# Fitting a helical minibinder to a sulfur carrier protein

A binder for this site has to cover an exposed strand surface where greasy side chains alternate with polar and charged ones. Burying the former is useful only if the latter keep either water or a hydrogen-bonding partner. The target was the molybdopterin synthase sulfur carrier subunit from Pirellulaceae, and the binder was a helical protein of 70 residues.

Target sequence: MRPCPACEAGVFMAILFIPAQWRDLTAQQTKVEIDATSLREAITELDRRFPGIHTRLFENDVVRPSIQISVDGSLNARNLRTPLSANSEVHFLPAIGGG

Starting binder sequence: PNELENLSDAEIDELVERIYYIFLKNLKRKNGGRVSDDLIRAMKHEAADFVRRNYPARYVRAFRRKFGVQ

Predicted structure:
Amino acid sequence: MRPCPACEAGVFMAILFIPAQWRDLTAQQTKVEIDATSLREAITELDRRFPGIHTRLFENDVVRPSIQISVDGSLNARNLRTPLSANSEVHFLPAIGGG
Amino acid sequence: PNELENLSDAEIDELVERIYYIFLKNLKRKNGGRVSDDLIRAMKHEAADFVRRNYPARYVRAFRRKFGVQ
């Protein structure tokens, strides 16, 4: 459900929660607000602001198996086309995975 | 070793707290915001199992210590 159409266009402030492993890239920020409507858009903008995020998240243009992504409490968000709404919460959780 | 083994205790605590929050948020959403102590207890075991499956033993111990799961 979208809010009123008279609200500012493009104000989809998703909240991206930065894992400790990436804090050297984000100047120790624990969360970052990004105007994005999909997981891909949010990640692209995060990497633009903090170069190096793409390398930490991707291997050969796919999300590394060692990284779990949560969107609004769902831990199955490996599809970069996953839609985000206003105040969506995205967590990046580096884990044991891949080999 | 991988990056998971190089984190400090405080950094590990933060990660397991985020996992707990994610599971709690999901539980509350599925139950209309009201959750019983029994539901929370069951959710804690589910979250601990997720940590056990996906993280080194040090993280499991941190989760159990912080959230009272044995």
């Amino acid at each position: 459900m979208r809010p009123c159409p008279a609200c500012e266009a493009g104000v989809f402030m998703a909240i991206l929660f930065i894992p400790a492993q990436w804090r050297d890239l984000t100047a120790q920020q624990t969360k970052v607000e990004i105007d994005a409507t999909s997981l891909r858009e949010a990640i692209t903008e995060l990497d633009r602001r903090f170069p190096g995020i793409h390398t930490r998240l991707f291997e050969n243009d796919v999300v590394r198996p060692s990284i779990q992504i949560s969107v609004d409490g769902s831990l199955n968000a490996r599809n970069l086309r996953t839609p985000l709404s206003a105040n969506s919460e995205v967590h990046f959780l580096p884990a044991i995975g891949g080999g | 070793p991988n990056e998971l083994e190089n984190l400090s205790d405080a950094e590990i605590d933060e990660l397991v707290e985020r996992i707990y929050y994610i599971f709690l948020k999901n539980l509350k959403r599925k139950n209309g915001g009201r959750v019983s102590d029994d539901l929370i207890r069951a959710m804690k075991h589910e979250a601990a199992d997720f940590v056990r499956r996906n993280y080194p033993a040090r993280y499991v111990r941190a989760f159990r210590r912080k959230f009272g799961v044995q």

All structures and binding effects described here are model predictions, and experiments might show otherwise.

In the starting model, the binder's second helix lay across the target's strands, while its first helix and the loop after its third flanked target Ala95 and Ile96. A script chose the substitutions, making each trial on the working design, the best one up to that point.

## The middle of the second helix

In trial 1, the I22H/R29K variant was predicted to bind far more weakly than the working design, which was still the starting sequence. Binder Ile22 had nestled among target Ser70, Gly73, Leu75, His91 and Leu93, and binder Arg29 had hydrogen-bonded to the backbone of target Asp72. The variant could not be placed reliably, so its contacts are unknown. A polar imidazole may suit that partly greasy patch poorly, although the shorter lysine could share the blame.

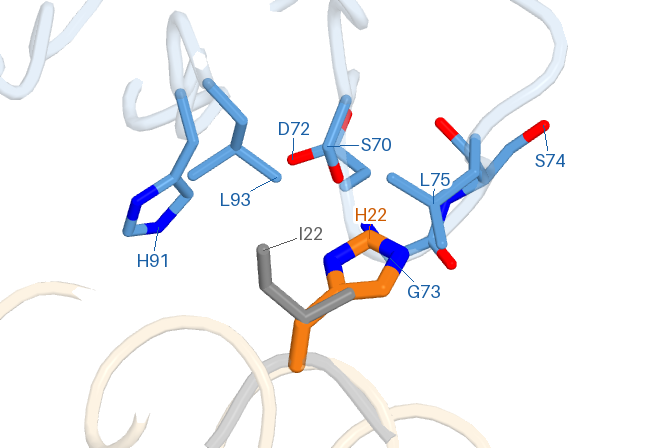
I22H laid onto the earlier pose near target Ser70, Leu75, His91 and Leu93, with the old side chain gray, the new one orange and target residues blue. The close-ups each come from a single predicted structure, whose polar contacts are dashed; the discussion ignores those that don't recur across predictions.

Predicted affinity after E3N/I22W, in trial 2, was greatly reduced. Again no trustworthy pose emerged. Binder Glu3 had only grazed target Gln21, so suspicion falls mainly on the tryptophan, whose indole was probably too bulky for the space isoleucine had filled.

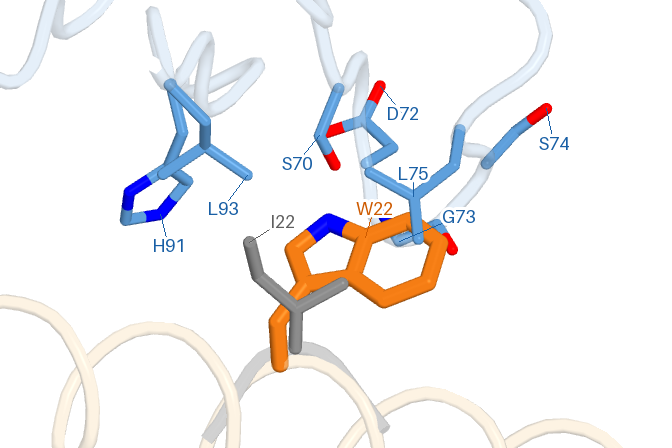
I22W laid onto the earlier pose among target Ser70, Gly73, Leu75, His91 and Leu93.

Relative to the working design, Y21F/I22L weakened the modelled association in trial 3. Binder Tyr21 had hydrogen-bonded to target Glu89, whereas phenylalanine, lacking the hydroxyl, made no lasting contact. Leucine kept target Ser70 and His91 but lost Gly73, Leu75 and Leu93, despite being an isomer of isoleucine. Binder Arg18 also lost its hydrogen bonds to the target backbone. Either substitution could have caused the decline.

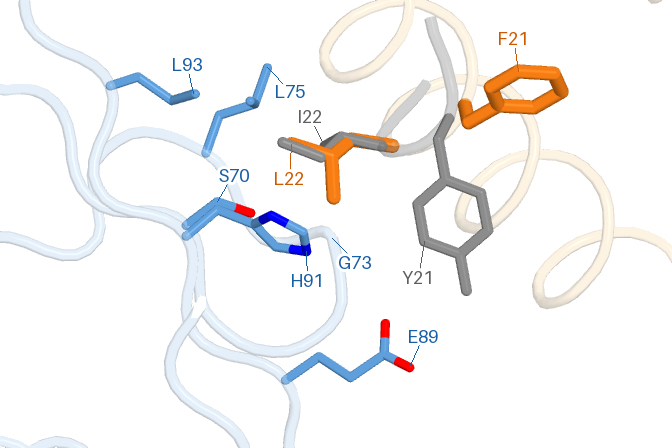
Y21F and I22L beside target Ser70, Leu75, Glu89, His91 and Leu93.

## Along the flanks of the second helix

The N26G/D37P variant of trial 4 was expected to bind about as well as the working design and was not kept. Binder position 26 only brushed target Gly73 as either asparagine or glycine, and position 37 stayed off the interface. Elsewhere, binder Glu3 replaced Leu7 against target Gln21, and binder Tyr21 packed more closely on target Glu89, with no net benefit.

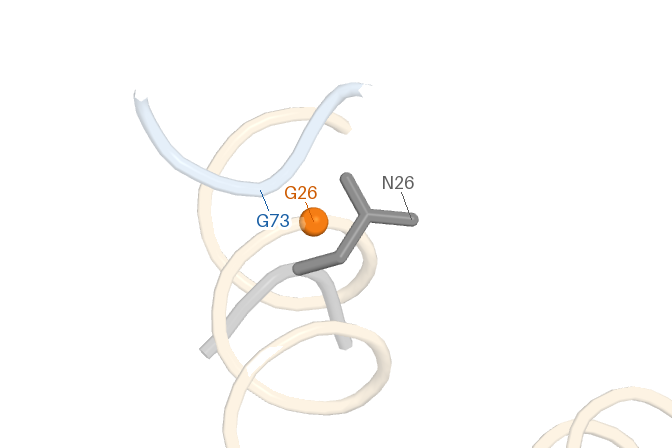
N26G next to target Gly73.

Computed affinity after R18Y, in trial 5, was essentially unchanged, and the arginine stayed. Binder Arg18 had rested on target Phe17 and His91 and hydrogen-bonded to the backbone of target Ile18 and Thr30, but it also brought a positive charge close to target Arg23. Tyrosine preserved the packing and gave up the backbone bonds, while replacing the repulsion with a hydrogen bond to that arginine. The gains and losses may simply have cancelled.

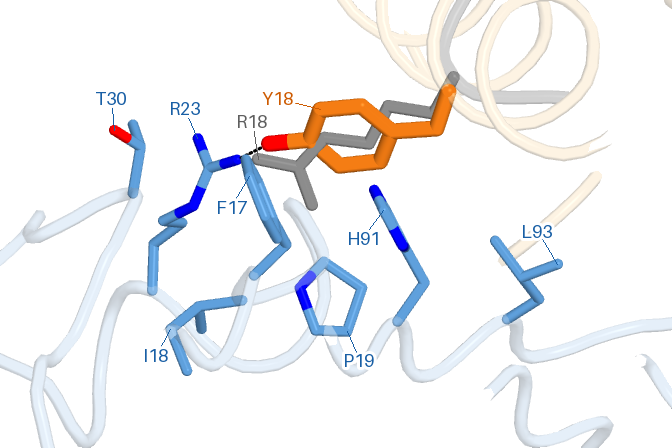
R18Y among target Phe17, Ile18, Arg23, Thr30 and His91.

In trial 6, F23Y did not appreciably alter the predicted association and was set aside. Both rings at binder position 23 lay against target Leu75. The hydroxyl found no partner on the target, which suggests that the ring did the useful work.

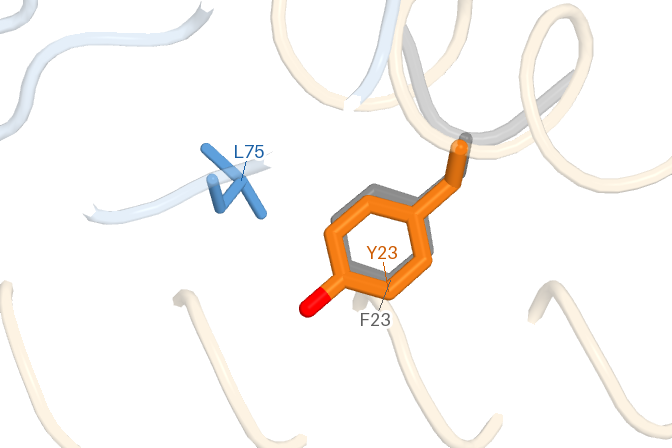
F23Y against target Leu75.

## The strand surface and the segment beyond it

Trial 7 gave the L4Y/I22V variant, which was predicted to bind more weakly than the working design. Binder Leu4 had covered target Ala95 and Ile96; tyrosine kept Ile96 but exchanged Ala95 for Gln21 and Pro94. Valine, one carbon shorter than isoleucine, no longer reached target Leu93. Among other shifts, the backbone hydrogen bond between binder Asn54 and target Ile96 disappeared. The larger ring may have disturbed that end of the interface, but its effect was not separated from the valine's.

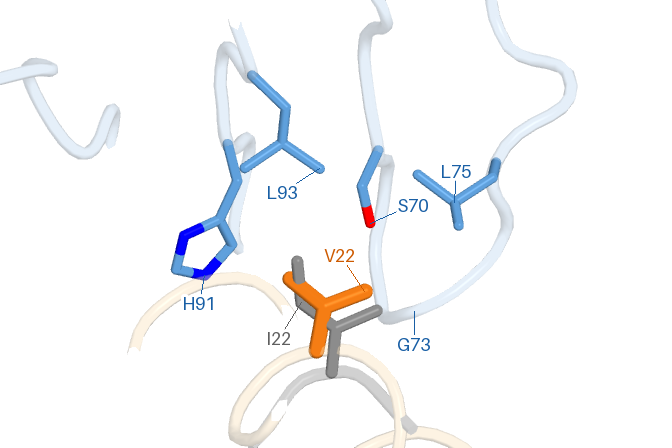
I22V among target Ser70, Gly73, Leu75, His91 and Leu93.

Modelled affinity after Y21F/P56A, in trial 8, was reduced. Phenylalanine again forfeited the hydrogen bond to target Glu89. Binder Pro56 had packed against target Ile96, which the smaller alanine scarcely reached, and losing proline may also have loosened the loop. A new contact between binder Ile19 and target Leu93 evidently did not compensate.

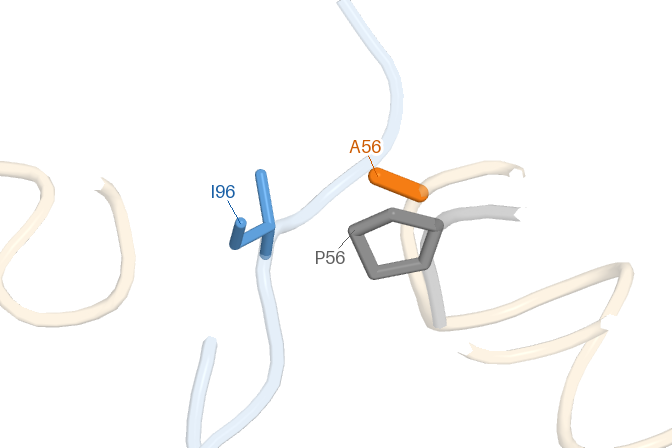
P56A beside target Ile96.

Relative to the working design, R18T strengthened the predicted association in trial 9, and it was carried forward. Threonine kept only the contact with target His91, shedding arginine's packing on target Phe17, its backbone hydrogen bonds and its proximity to target Arg23. Meanwhile, binder Ile19 settled on target Leu93 and binder Tyr21 on target His91. Removing the charge seems an incomplete explanation, since tyrosine had done that without a gain. More likely, the small side chain also let the helix seat better against the strands.

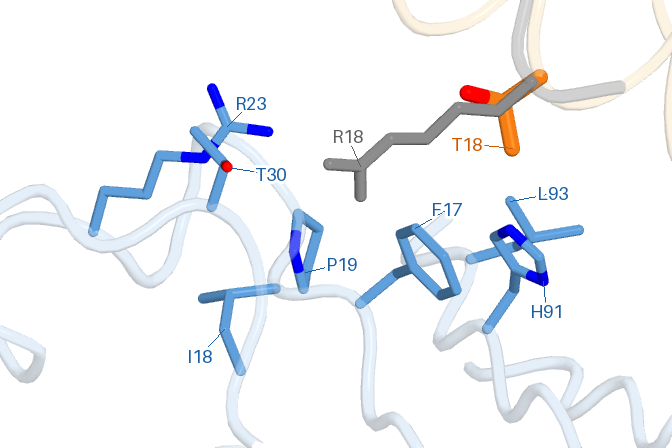
R18T near target Phe17, Ile18, Arg23, Thr30 and His91.

The E11L/Y55H variant of trial 10 was computed to bind far more weakly than the new working design. Binder Tyr55 had packed on target Pro94 and Ala95 and hydrogen-bonded to the Pro94 backbone, whereas histidine only skimmed this segment. Leucine likewise made little of the contact binder Glu11 had with target Ala20. Binder Tyr59 picked up target Ile96, but binder Asn54 and Pro56 let go of it, and binder Leu4 left target Ala95. The breadth of these losses suggests that the loop depended on Tyr55, though the leucine may have contributed.

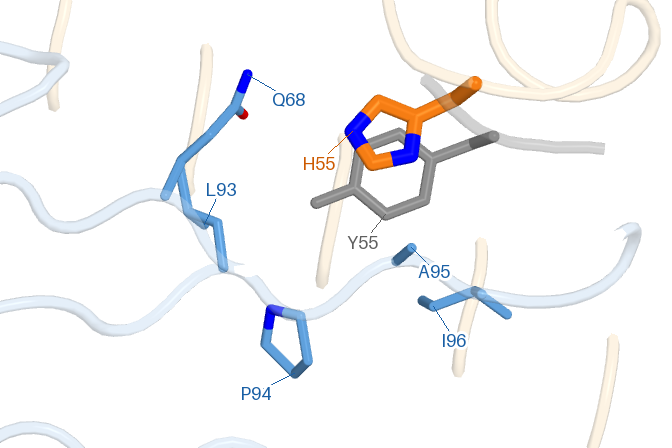
Y55H near target Gln68, Pro94, Ala95 and Ile96.

## The third helix and the polar edge of the strands

Predicted affinity after H45Q, in trial 11, was about the same, so the histidine remained. Neither side chain at this position in the binder's third helix made a persistent contact with the target, and an exchange of polar residues there would be expected to matter little.

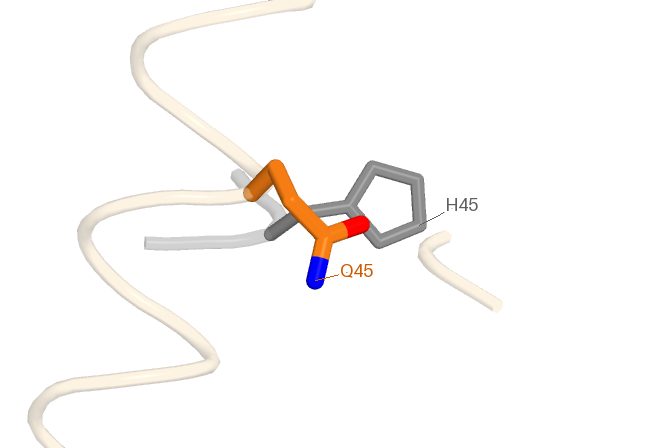
H45Q, with no target residue close enough to be drawn.

In trial 12, Y21Q weakened the modelled association relative to the working design. Binder Tyr21 had by then both hydrogen-bonded to target Glu89 and packed on target His91, and glutamine sustained neither contact. This single substitution showed that being able to donate a hydrogen bond was not sufficient. Tyrosine's rigid ring probably held its hydroxyl at the right distance while also covering the histidine.

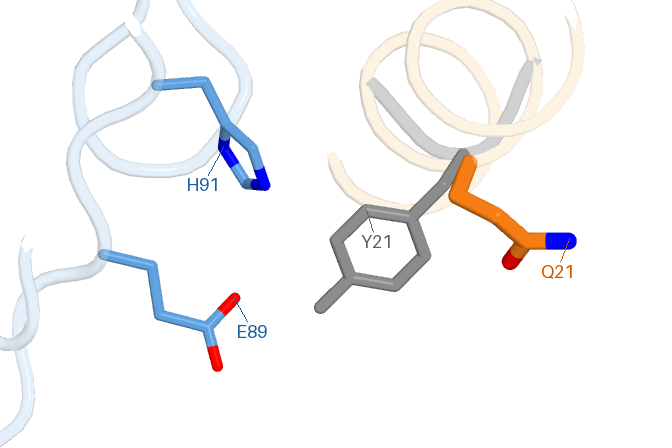
Y21Q beside target Glu89 and His91.

## The binder's N-terminal region and its neighbors

The L7I/L15F variant of trial 13 was expected to bind more weakly than the working design. Isoleucine loosened the contact binder Leu7 had made with target Gln21. Binder Leu15 had just grazed that glutamine, while phenylalanine reached target Leu93 and Pro94 instead. New hydrogen bonds to the target backbone appeared, but binder Leu4, Glu11 and Ile19 lost their packing on target Ala95, Ala20 and Leu93, respectively. The ring may have gained its contacts by displacing its neighbors.

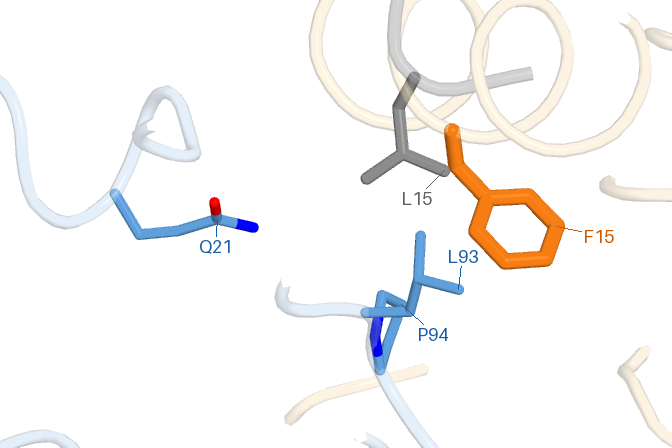
L15F near target Gln21, Leu93 and Pro94.

Computed affinity after E5Y/L15M, in trial 14, improved, and both substitutions joined Thr18 in the working design. Methionine turned the marginal contact of binder position 15 with target Gln21 into real packing. Binder Glu5 had been clear of the target, and tyrosine lightly touched target Ile96. A flexible, unbranched methionine plausibly fitted where a rigid ring had been awkward, but the credit belongs to the pair.

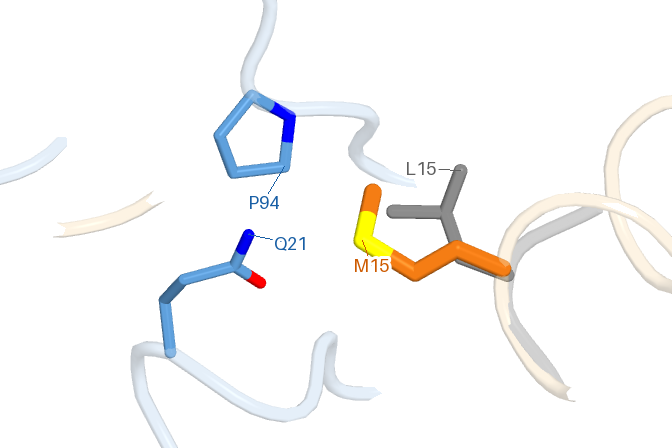
L15M beside target Gln21 and Pro94.

Relative to that design, Y5W/Y21F weakened the predicted association in trial 15. Tryptophan packed more fully on target Ile96 than binder Tyr5 had, and binder Met15 gained target Leu93 and Pro94. Phenylalanine at binder position 21, however, held neither target Glu89 nor His91. Every variant lacking Tyr21 had now fared worse, making its loss the likelier cause, although tryptophan was never tested alone.

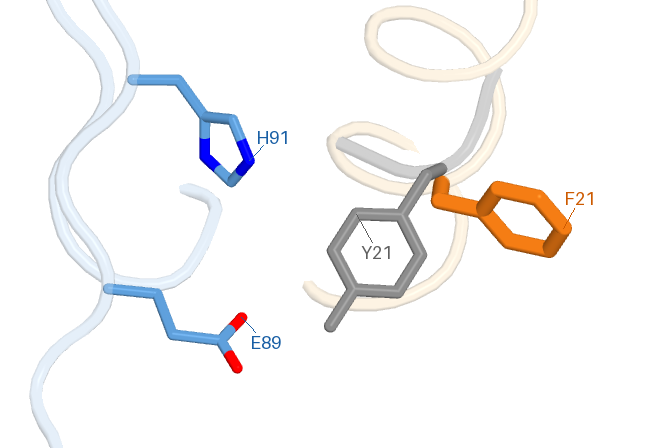
Y21F beside target Glu89 and His91.

In trial 16, the L7M/F67Y variant was predicted to bind more tightly than the working design and replaced it. Binder Leu7 had by this stage packed on target Ala20 and Gln21, while methionine kept only Gln21. Position 67, in the binder's fourth helix, stayed away from the target with either ring. The contacts do not explain the gain, and it cannot be assigned to either substitution.

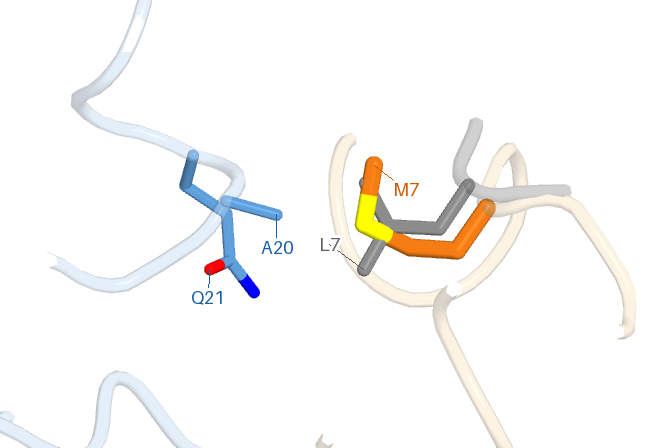
L7M next to target Ala20 and Gln21.

## The patch around target Leu75 and Leu93

Modelled affinity after I22V/V51I, in trial 17, was essentially unchanged, and the variant was not adopted. Valine again kept the contacts of binder Ile22 except target Leu93, and position 51 made no stable target contact before or after. Binder Phe50 also lost target Leu93, and binder Glu11 lost target Ala20. Valine was therefore tolerable in this context. That casts more suspicion on L4Y in trial 7, although Ile51 or the intervening substitutions may have compensated here.

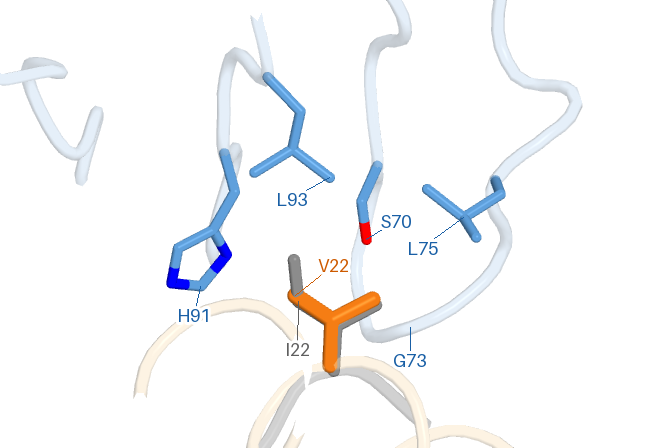
I22V against target Ser70, Gly73, Leu75, His91 and Leu93.

## The resulting complex

The best design was the one from trial 16, carrying E5Y/L7M/L15M/R18T/F67Y. It was predicted to bind far better than the starting design, with a confidently modelled interface.

Final binder sequence: PNELYNMSDAEIDEMVETIYYIFLKNLKRKNGGRVSDDLIRAMKHEAADFVRRNYPARYVRAFRRKYGVQ

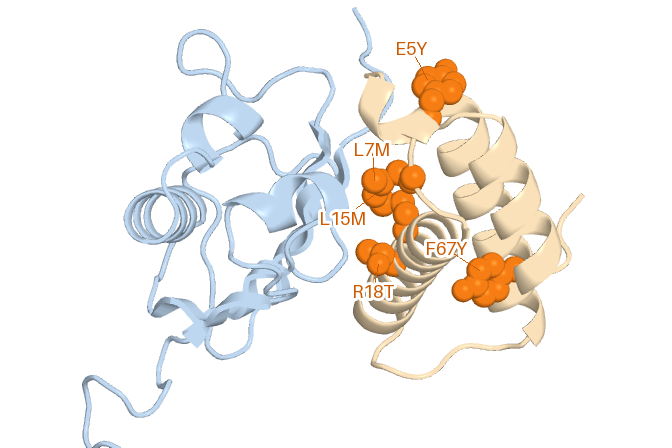
The whole final complex, with the target pale blue, the binder pale orange and the side chains that differ from the start as orange spheres.

## What this target wants from a binder

The predictions favor a compact, β-branched hydrophobic side chain at binder position 22, over the patch bordered by target Leu75 and Leu93. Isoleucine covered it most fully and valine was tolerated in one context, whereas variants with leucine, histidine or tryptophan did worse, always alongside a second substitution. Binder Ile19, Phe50 and an aromatic ring at position 23 completed this packing.

At the polar edge, they favor tyrosine at binder position 21 to engage target Glu89 and His91, and a small, neutral threonine at position 18. The final model also retained salt bridges from binder Lys25 to target Glu89 and from binder Glu14 to target Arg23, though neither was tested. Binder Arg29 still reached the backbone of target Asp72.

Around target Pro94, Ala95 and Ile96, the models favor keeping binder Leu4, Asn54, Tyr55 and Pro56, which combined nonpolar packing with hydrogen bonds to the target backbone. Near target Gln21, they lean toward flexible methionines at binder positions 7 and 15, each of which arrived with a partner substitution. On this evidence, a designer should avoid giving up Tyr21, shrinking the loop residues against target Pro94 to Ile96, or adding bulky rings that win new contacts at the expense of established ones.